# Designing an antibody against helicase BlpT

The target is helicase BlpT from Streptococcus halichoeri: MEDKKFLETALQKISNFREAVLNDIPDSMDKRKLLGYIDDAISGLKSSKKINNKTFINLERFYQSSSMLIGLSTLRLEGVCYITWRDYDKFHFDHVKPNLKLYGNVFLM

The starting Fv, numbered sequentially along each chain: VH: EVQLQQSGPELVKPGASVKVSCKASGYNFTFSSMYWVKQNHGESLEWIAYINVLTGYKFYNQKFQGKATVTLDKSSSTAFMHLNSLTSEDSAVYYCARVGVLDDFWGQGTLVTVSA VL: QAVVTQESALTTSPGETVTLTCRSSTGAVAGLRDLNWVQEKPDHLFSGLIGVASFRFPGVPARFSGSLTGDKAVLTITGAQTEDEAIYFCALRSNGRLVFGGGTKLTVL

Folding the sequences together gives this model.
Amino acid sequence: MEDKKFLETALQKISNFREAVLNDIPDSMDKRKLLGYIDDAISGLKSSKKINNKTFINLERFYQSSSMLIGLSTLRLEGVCYITWRDYDKFHFDHVKPNLKLYGNVFLM
Amino acid sequence: EVQLQQSGPELVKPGASVKVSCKASGYNFTFSSMYWVKQNHGESLEWIAYINVLTGYKFYNQKFQGKATVTLDKSSSTAFMHLNSLTSEDSAVYYCARVGVLDDFWGQGTLVTVSA
Amino acid sequence: QAVVTQESALTTSPGETVTLTCRSSTGAVAGLRDLNWVQEKPDHLFSGLIGVASFRFPGVPARFSGSLTGDKAVLTITGAQTEDEAIYFCALRSNGRLVFGGGTKLTVL
């Protein structure tokens, strides 16, 4: 996937998830944590002009931190939140995970 | 380019109803939300309602409960706001707006004038 | 319900740096991160400037920046220009709600 297309697509999908989280989940500390992970990911993508190993590592960190928080908290991803998270999850699997293997093991950072 | 094109101005008598339309283009309408906003003569802004396009979920400012009703026509990418039982206090400019994290787009406004 | 407060009017001169502030009655920290800045020019022309307190929207001049400081959100115009004369609103977003400040009329003389 072309660098510009990748960055724009990632930004849009993570932004769609952010809108759903903000609007459709009751306020809580765990919601604030999740928004924090999302905002960090958005900030990193907006500051990038090209894809590199750091891009994929940062997206993997966002994915793992968010997945762990969702799984271990009382956050319930339903409706728009679930749909938008699944949409990003597919993008992450198709376009982020393969590039982590290509650019080296994330554990060696 | 993102555009929100609103219906034209309305001049009506007290007790009438109006329906403001907001046609969206240039983005994925399905994964979006729409806000409706009133601008009073003193130029203050009041949020009226929120609607999630994907689910149809609606949330109203308590001040506008019973006054405003928002709906969608997904096939035409159009949002609607219906205002009933109009009084002179409803005379204002009304906006649809997409307010988000990556962009913020406003319709051009629809002037509603309620005059005896 | 949150109350959002802004300066009613400010005056500056071309080339000067001016700051506009926005406060929420419910607290400063996480609650202000979901704040947008919007510019209104004559004939009810609304243009978004900043989202998530600091994300400048595409096409917005670089002289506009947003930040959070303690209990307030700040819009900074570095090197104000005559065309920046406008009314500036902040809008706090929470759970589908949108709470506007009263607006700051900026005069550039």

Every structure and outcome here is a computed prediction, and none is measured.

## CDR-L3 and the heavy loops

Q: Light G96 hydrogen-bonds through its backbone to target N23. Is G96R predicted to sacrifice binding strength?

A: No, predicted strength improves. Arginine keeps that bond, packs against N23 and forms a salt bridge with target D24, the likely source of the gain. This variant becomes the template, the best design so far, on which new swaps are made.

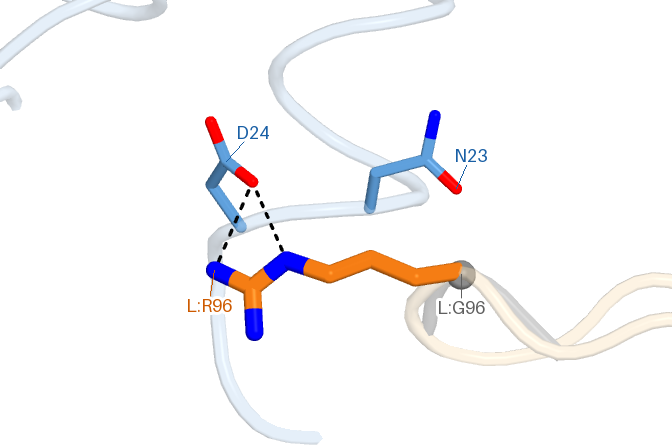
Light G96R beside target N23 and D24, with the old side chain gray, the new orange and the target blue. The close-ups each come from a single predicted structure, whose polar contacts are dashed; the discussion ignores those that don't recur across predictions.

Q: Heavy R98 grazes target Q12, and heavy V101 contacts target S15, R18, E19 and I42. Light R93 pairs with target E19 and rests on L22. How does heavy R98V/V101N with light R93L fare in prediction?

A: Far worse, with no reliable pose. Losing the salt bridge or making position 101 polar could each be responsible.

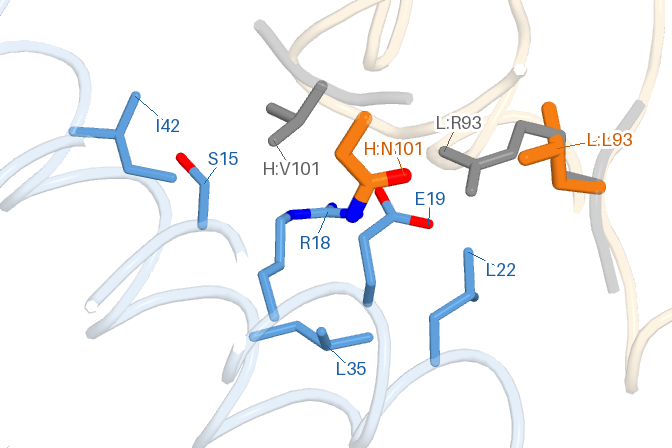
Heavy V101N and light R93L, overlaid on the template's pose, near target R18, E19 and L22.

Q: Heavy L102 lies against target L11, Q12 and S15, while heavy Y35 brushes target N23 and light R56 brushes target K46. Tighter or looser predicted binding after heavy Y35K/L102Y with light R56Y?

A: Much looser, and the placement is uncertain. Tyrosine may not fit leucine's space, but no swap is tested alone.

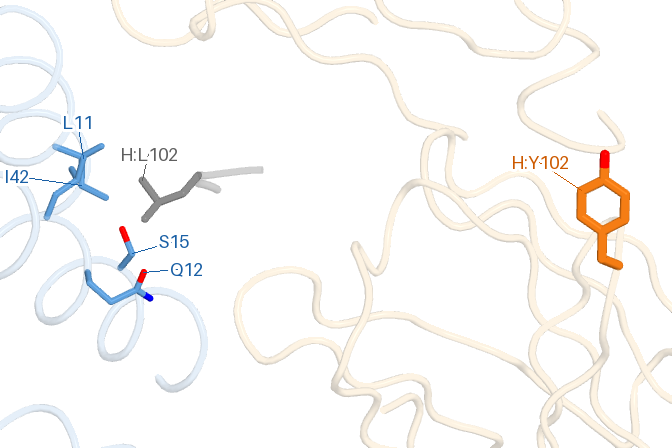
Heavy L102Y, overlaid on the template's pose, near target L11, Q12 and S15.

Q: Heavy F31 skims target N16 and I83, and heavy Y50 packs against target N23. Quick check on heavy F31L/Y50T: predicted gain, loss or wash?

A: Loss. Leucine makes only glancing contacts, threonine loses N23, and light-chain hydrogen bonds to target N23 and I25 disappear. The tyrosine ring may help seat this region.

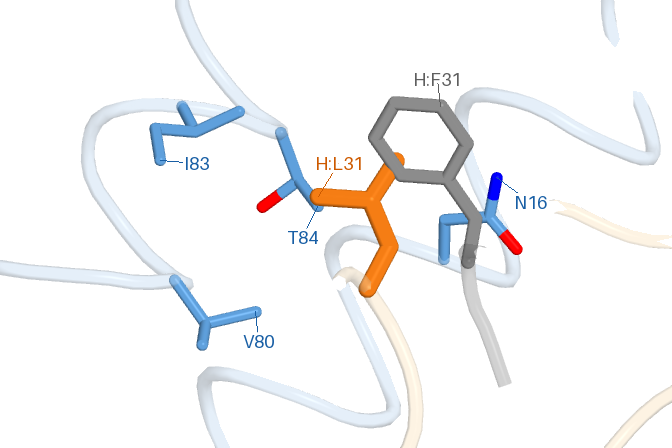
Heavy F31L near target N16, V80, I83 and T84.

Q: Heavy V101 nestles among target S15, R18 and I42, its backbone bonded to E19. What is the predicted effect of V101H alone?

A: Very unfavourable: no dependable pose emerges. A larger, more polar ring probably fits this spot poorly.

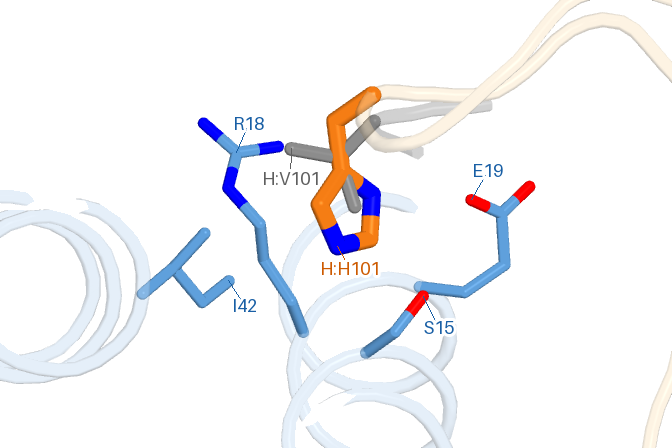
Heavy V101H among target S15, R18, E19 and I42.

## CDR-L1 and the surrounding loops

Q: Light V29 has no lasting contact with the target. Does V29G improve predicted binding?

A: No, it is on a par. Glycine makes no steady contact either, so the template stays.

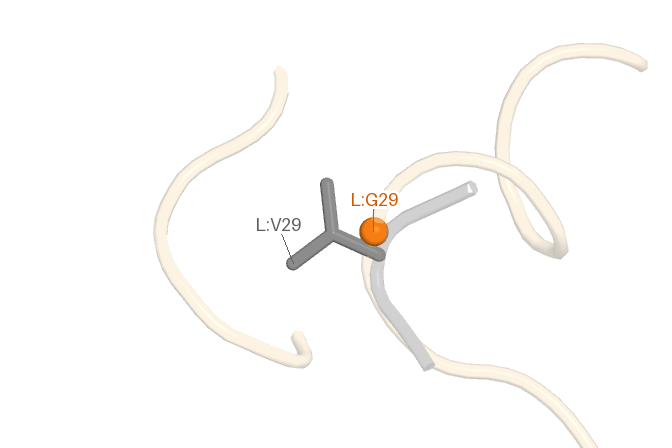
Light V29G, with no target residue close enough to draw.

Q: Heavy Y35 brushes target N23, and light R93 bridges to target E19. Does heavy Y35E with light R93F sacrifice predicted strength?

A: Yes, heavily, and no convincing pose remains. Phenylalanine cannot pair with E19, though the new glutamate may also hurt.

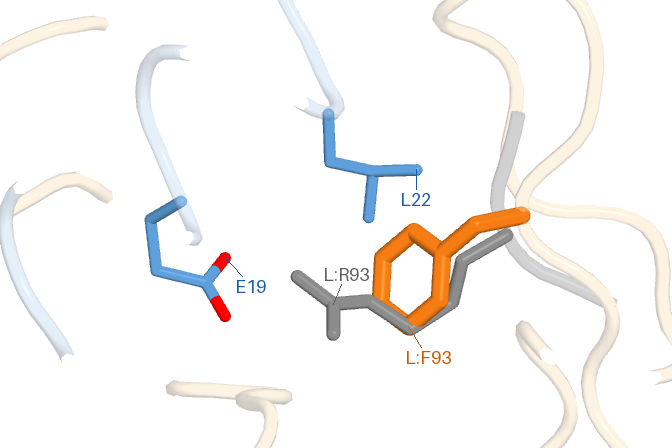
Light R93F, overlaid on the template's pose, near target E19 and L22.

Q: Light D34 pairs with target R18, light R93 with target E19, and both touch target L22. How does light D34M/R93M fare in prediction?

A: Far worse, without a trustworthy pose. Methionine could cover L22 but cannot form either salt bridge, suggesting that charge matters here.

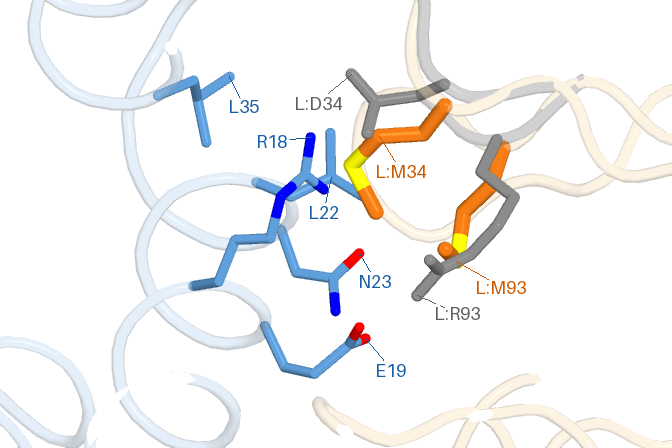
Light D34M/R93M, overlaid on the template's pose, near target R18, E19 and L22.

Q: Heavy F31 skims target N16 and I83, light F55 rests on target I42 and S43, and light R96 holds target N23 and D24. Tighter or looser predicted binding after heavy F31L with light F55L/R96V?

A: Much looser, with no clear placement. Giving up the D24 salt bridge is one plausible cause among these swaps.

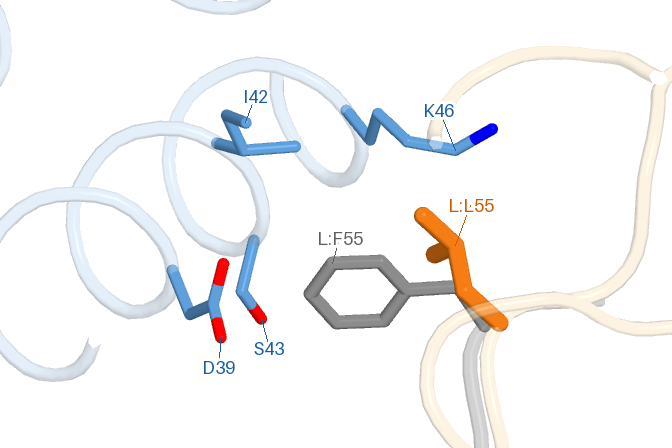
Light F55L near target D39, I42, S43 and K46.

Q: Back to heavy V101, against target S15, R18 and I42. Is V101Y a predicted gain, loss or wash?

A: A large loss, again with no reliable pose. Like histidine, tyrosine is probably too bulky.

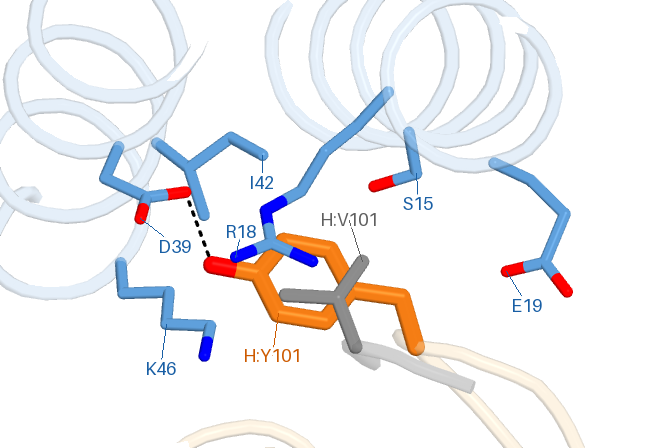
Heavy V101Y near target S15, R18, E19 and I42.

## The CDR3 loops and target E19 to D27

Q: Heavy G100 grazes target E19, light S94 grazes target D27, and light N95 bonds to the backbone of target I25. How would you characterise heavy G100T with light S94G/N95R?

A: Favourable: predicted binding improves, and this becomes the template. Threonine packs against E19, while glycine lies near target L22 and N23. Arginine bonds to the N23 backbone and lies along target I25 and P26. The added packing may help, but the credit is shared.

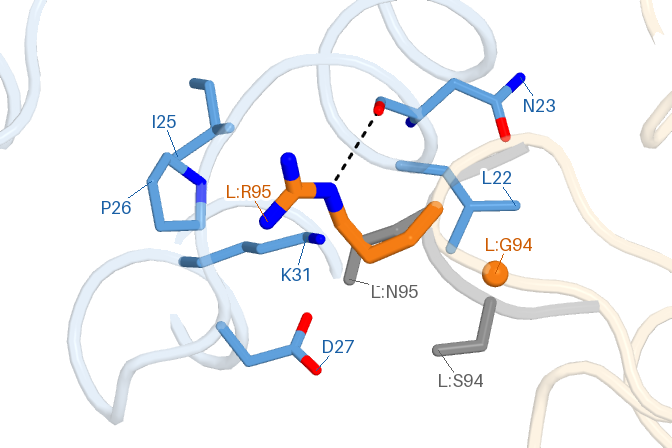
Light S94G/N95R beside target L22, N23, I25 and P26.

Q: Light R95 contacts target N23, I25 and P26, and light R96 holds target N23 and D24. Does R95K/R96K improve predicted binding?

A: No, it is about level, so the arginines stay. Both lysines bond to N23, with K95 pairing with target D27 and K96 with D24. Either long, positive side chain seems to serve.

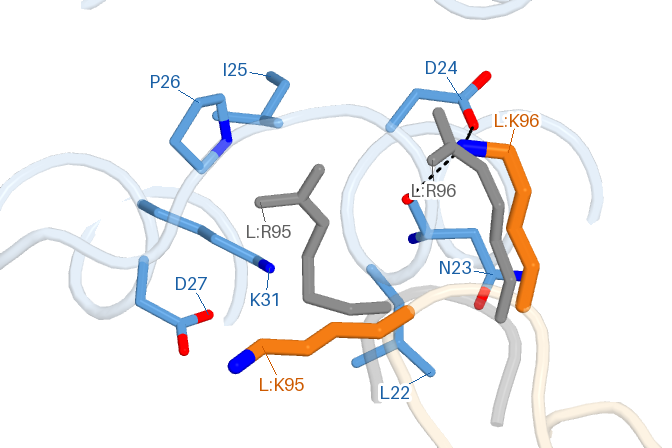
Light R95K/R96K near target N23, D24 and D27.

Q: Heavy Y35 brushes target N23, and light G94 skims target L22 and N23. Does heavy Y35G with light G94L sacrifice predicted strength?

A: Yes, a great deal. Position 35 loses contact, leucine adds none, and heavy V101 loses its backbone bond to target E19. Removing the ring or crowding CDR-L3 might shift the loops.

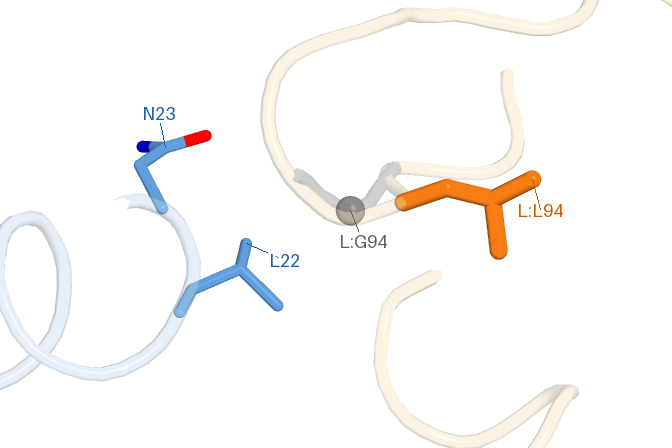
Light G94L beside target L22 and N23.

Q: Heavy T100 packs against target E19, light V52 grazes target R18 and D39, and light R96 holds target N23 and D24. How does heavy T100R with light V52I/R96F fare in prediction?

A: Far worse. Heavy R100 gains a hydrogen bond to target N16, and isoleucine packs against R18 and D39. However, phenylalanine forfeits the D24 salt bridge and heavy L54 leaves target I83, losses that may outweigh the additions.

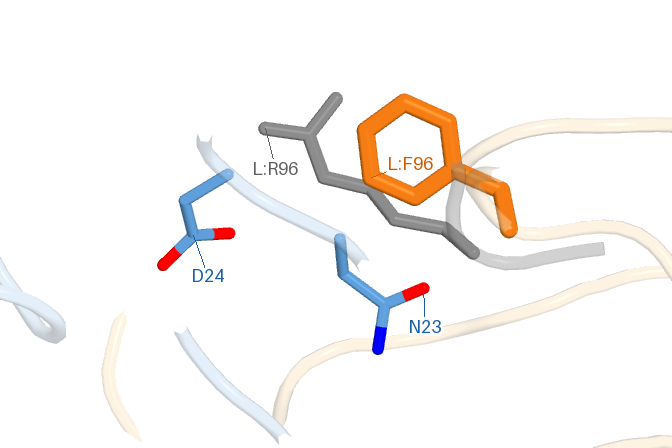
Light R96F beside target N23 and D24.

Q: Heavy L102 covers target L11, Q12 and S15, and light D34 pairs with target R18. Tighter or looser predicted binding after heavy L102D with light D34P?

A: Much looser, with no credible pose. Aspartate would put charge against greasy L11, and proline removes R18's partner. Either could be costly.

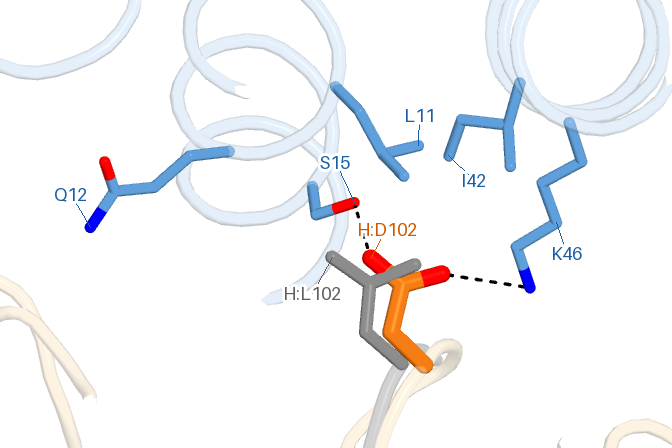
Heavy L102D near target L11, Q12 and S15.

## CDR-L2 and its neighbours

Q: Heavy R98 grazes target Q12, and light F55 packs against target I42 and K46. Is heavy R98K with light F55E a predicted gain, loss or wash?

A: Gain, making this the template. Lysine has no steady contact and glutamate only brushes K46, so direct contacts explain little. Light L32 now packs against target D27, K31 and R32, which suggests that the binder settles differently.

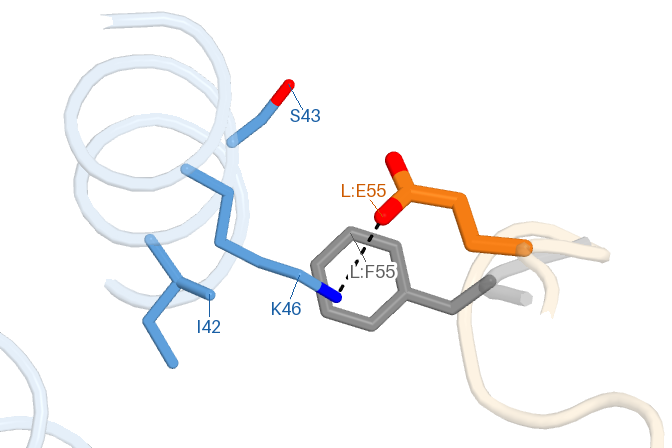
Light F55E near target I42, S43 and K46.

Q: Light G94 skims target L22 and N23. What is the predicted effect of restoring serine with G94S?

A: Unfavourable: modelled binding suffers. Serine touches the same residues, but light R33 loses its salt bridge to target D27. Glycine may allow a loop shape that side chains hinder, consistent with the G94L variant.

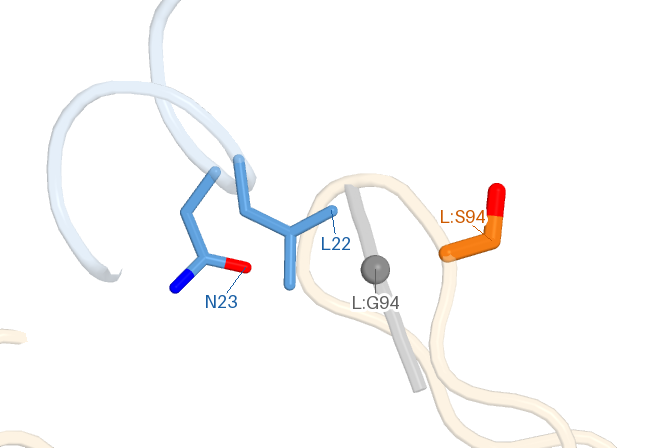
Light G94S beside target L22 and N23.

Q: Heavy T100 packs against target E19, and light E55 brushes target K46. Does heavy T100G with light E55F improve predicted binding?

A: No, it declines sharply. Glycine only grazes E19. Phenylalanine packs against target D39, I42, S43 and K46, yet light L32 loses its hold on target D27, K31 and R32. The ring may draw the binder away from that patch, although the two swaps cannot be separated.

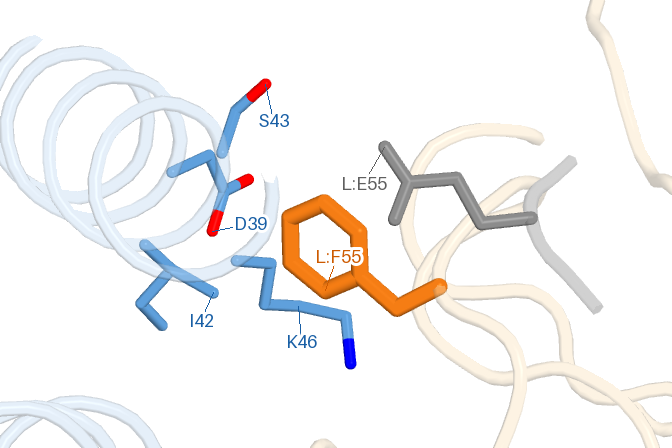
Light E55F near target D39, I42, S43 and K46.

## What this target wants

The best design carries heavy R98K/G100T and light F55E/S94G/N95R/G96R, and is predicted to bind far better than the start: VH: EVQLQQSGPELVKPGASVKVSCKASGYNFTFSSMYWVKQNHGESLEWIAYINVLTGYKFYNQKFQGKATVTLDKSSSTAFMHLNSLTSEDSAVYYCAKVTVLDDFWGQGTLVTVSA VL: QAVVTQESALTTSPGETVTLTCRSSTGAVAGLRDLNWVQEKPDHLFSGLIGVASERFPGVPARFSGSLTGDKAVLTITGAQTEDEAIYFCALRGRRRLVFGGGTKLTVL

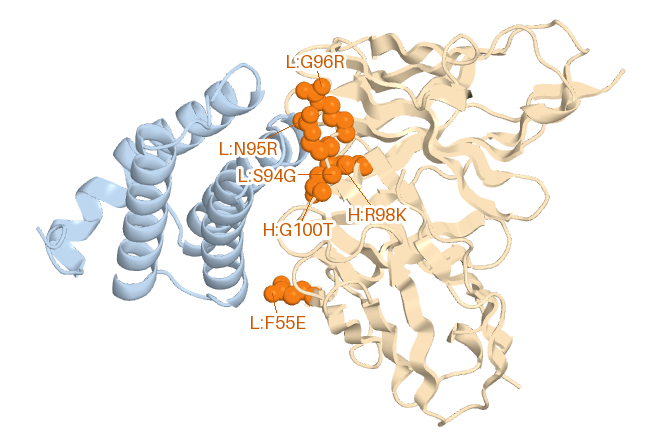
The final complex, with the target pale blue, the binder pale orange and changed side chains as orange spheres.

The predictions favour matched charges: light D34 for target R18, light R93 for target E19, and light R33 for target D27. Light 95 and 96 suit arginine or lysine, bonding to target N23, with 96 also reaching D24.

They also favour modest nonpolar side chains against the target's helices: valine at heavy 101, and leucine at heavy 102 beside target L11 and S15. Glycine is preferred at light 94. Heavy Y50 on target N23, heavy T100 on target E19 and light E55 belong to the best combination, though none is tested alone.

The predictions argue against rings at heavy 101 and, from combined swaps only, against replacing heavy Y35 or removing the salt bridges. Extra packing around target I42 is no assurance of better predicted binding, especially when light L32 loses its contacts with target D27, K31 and R32.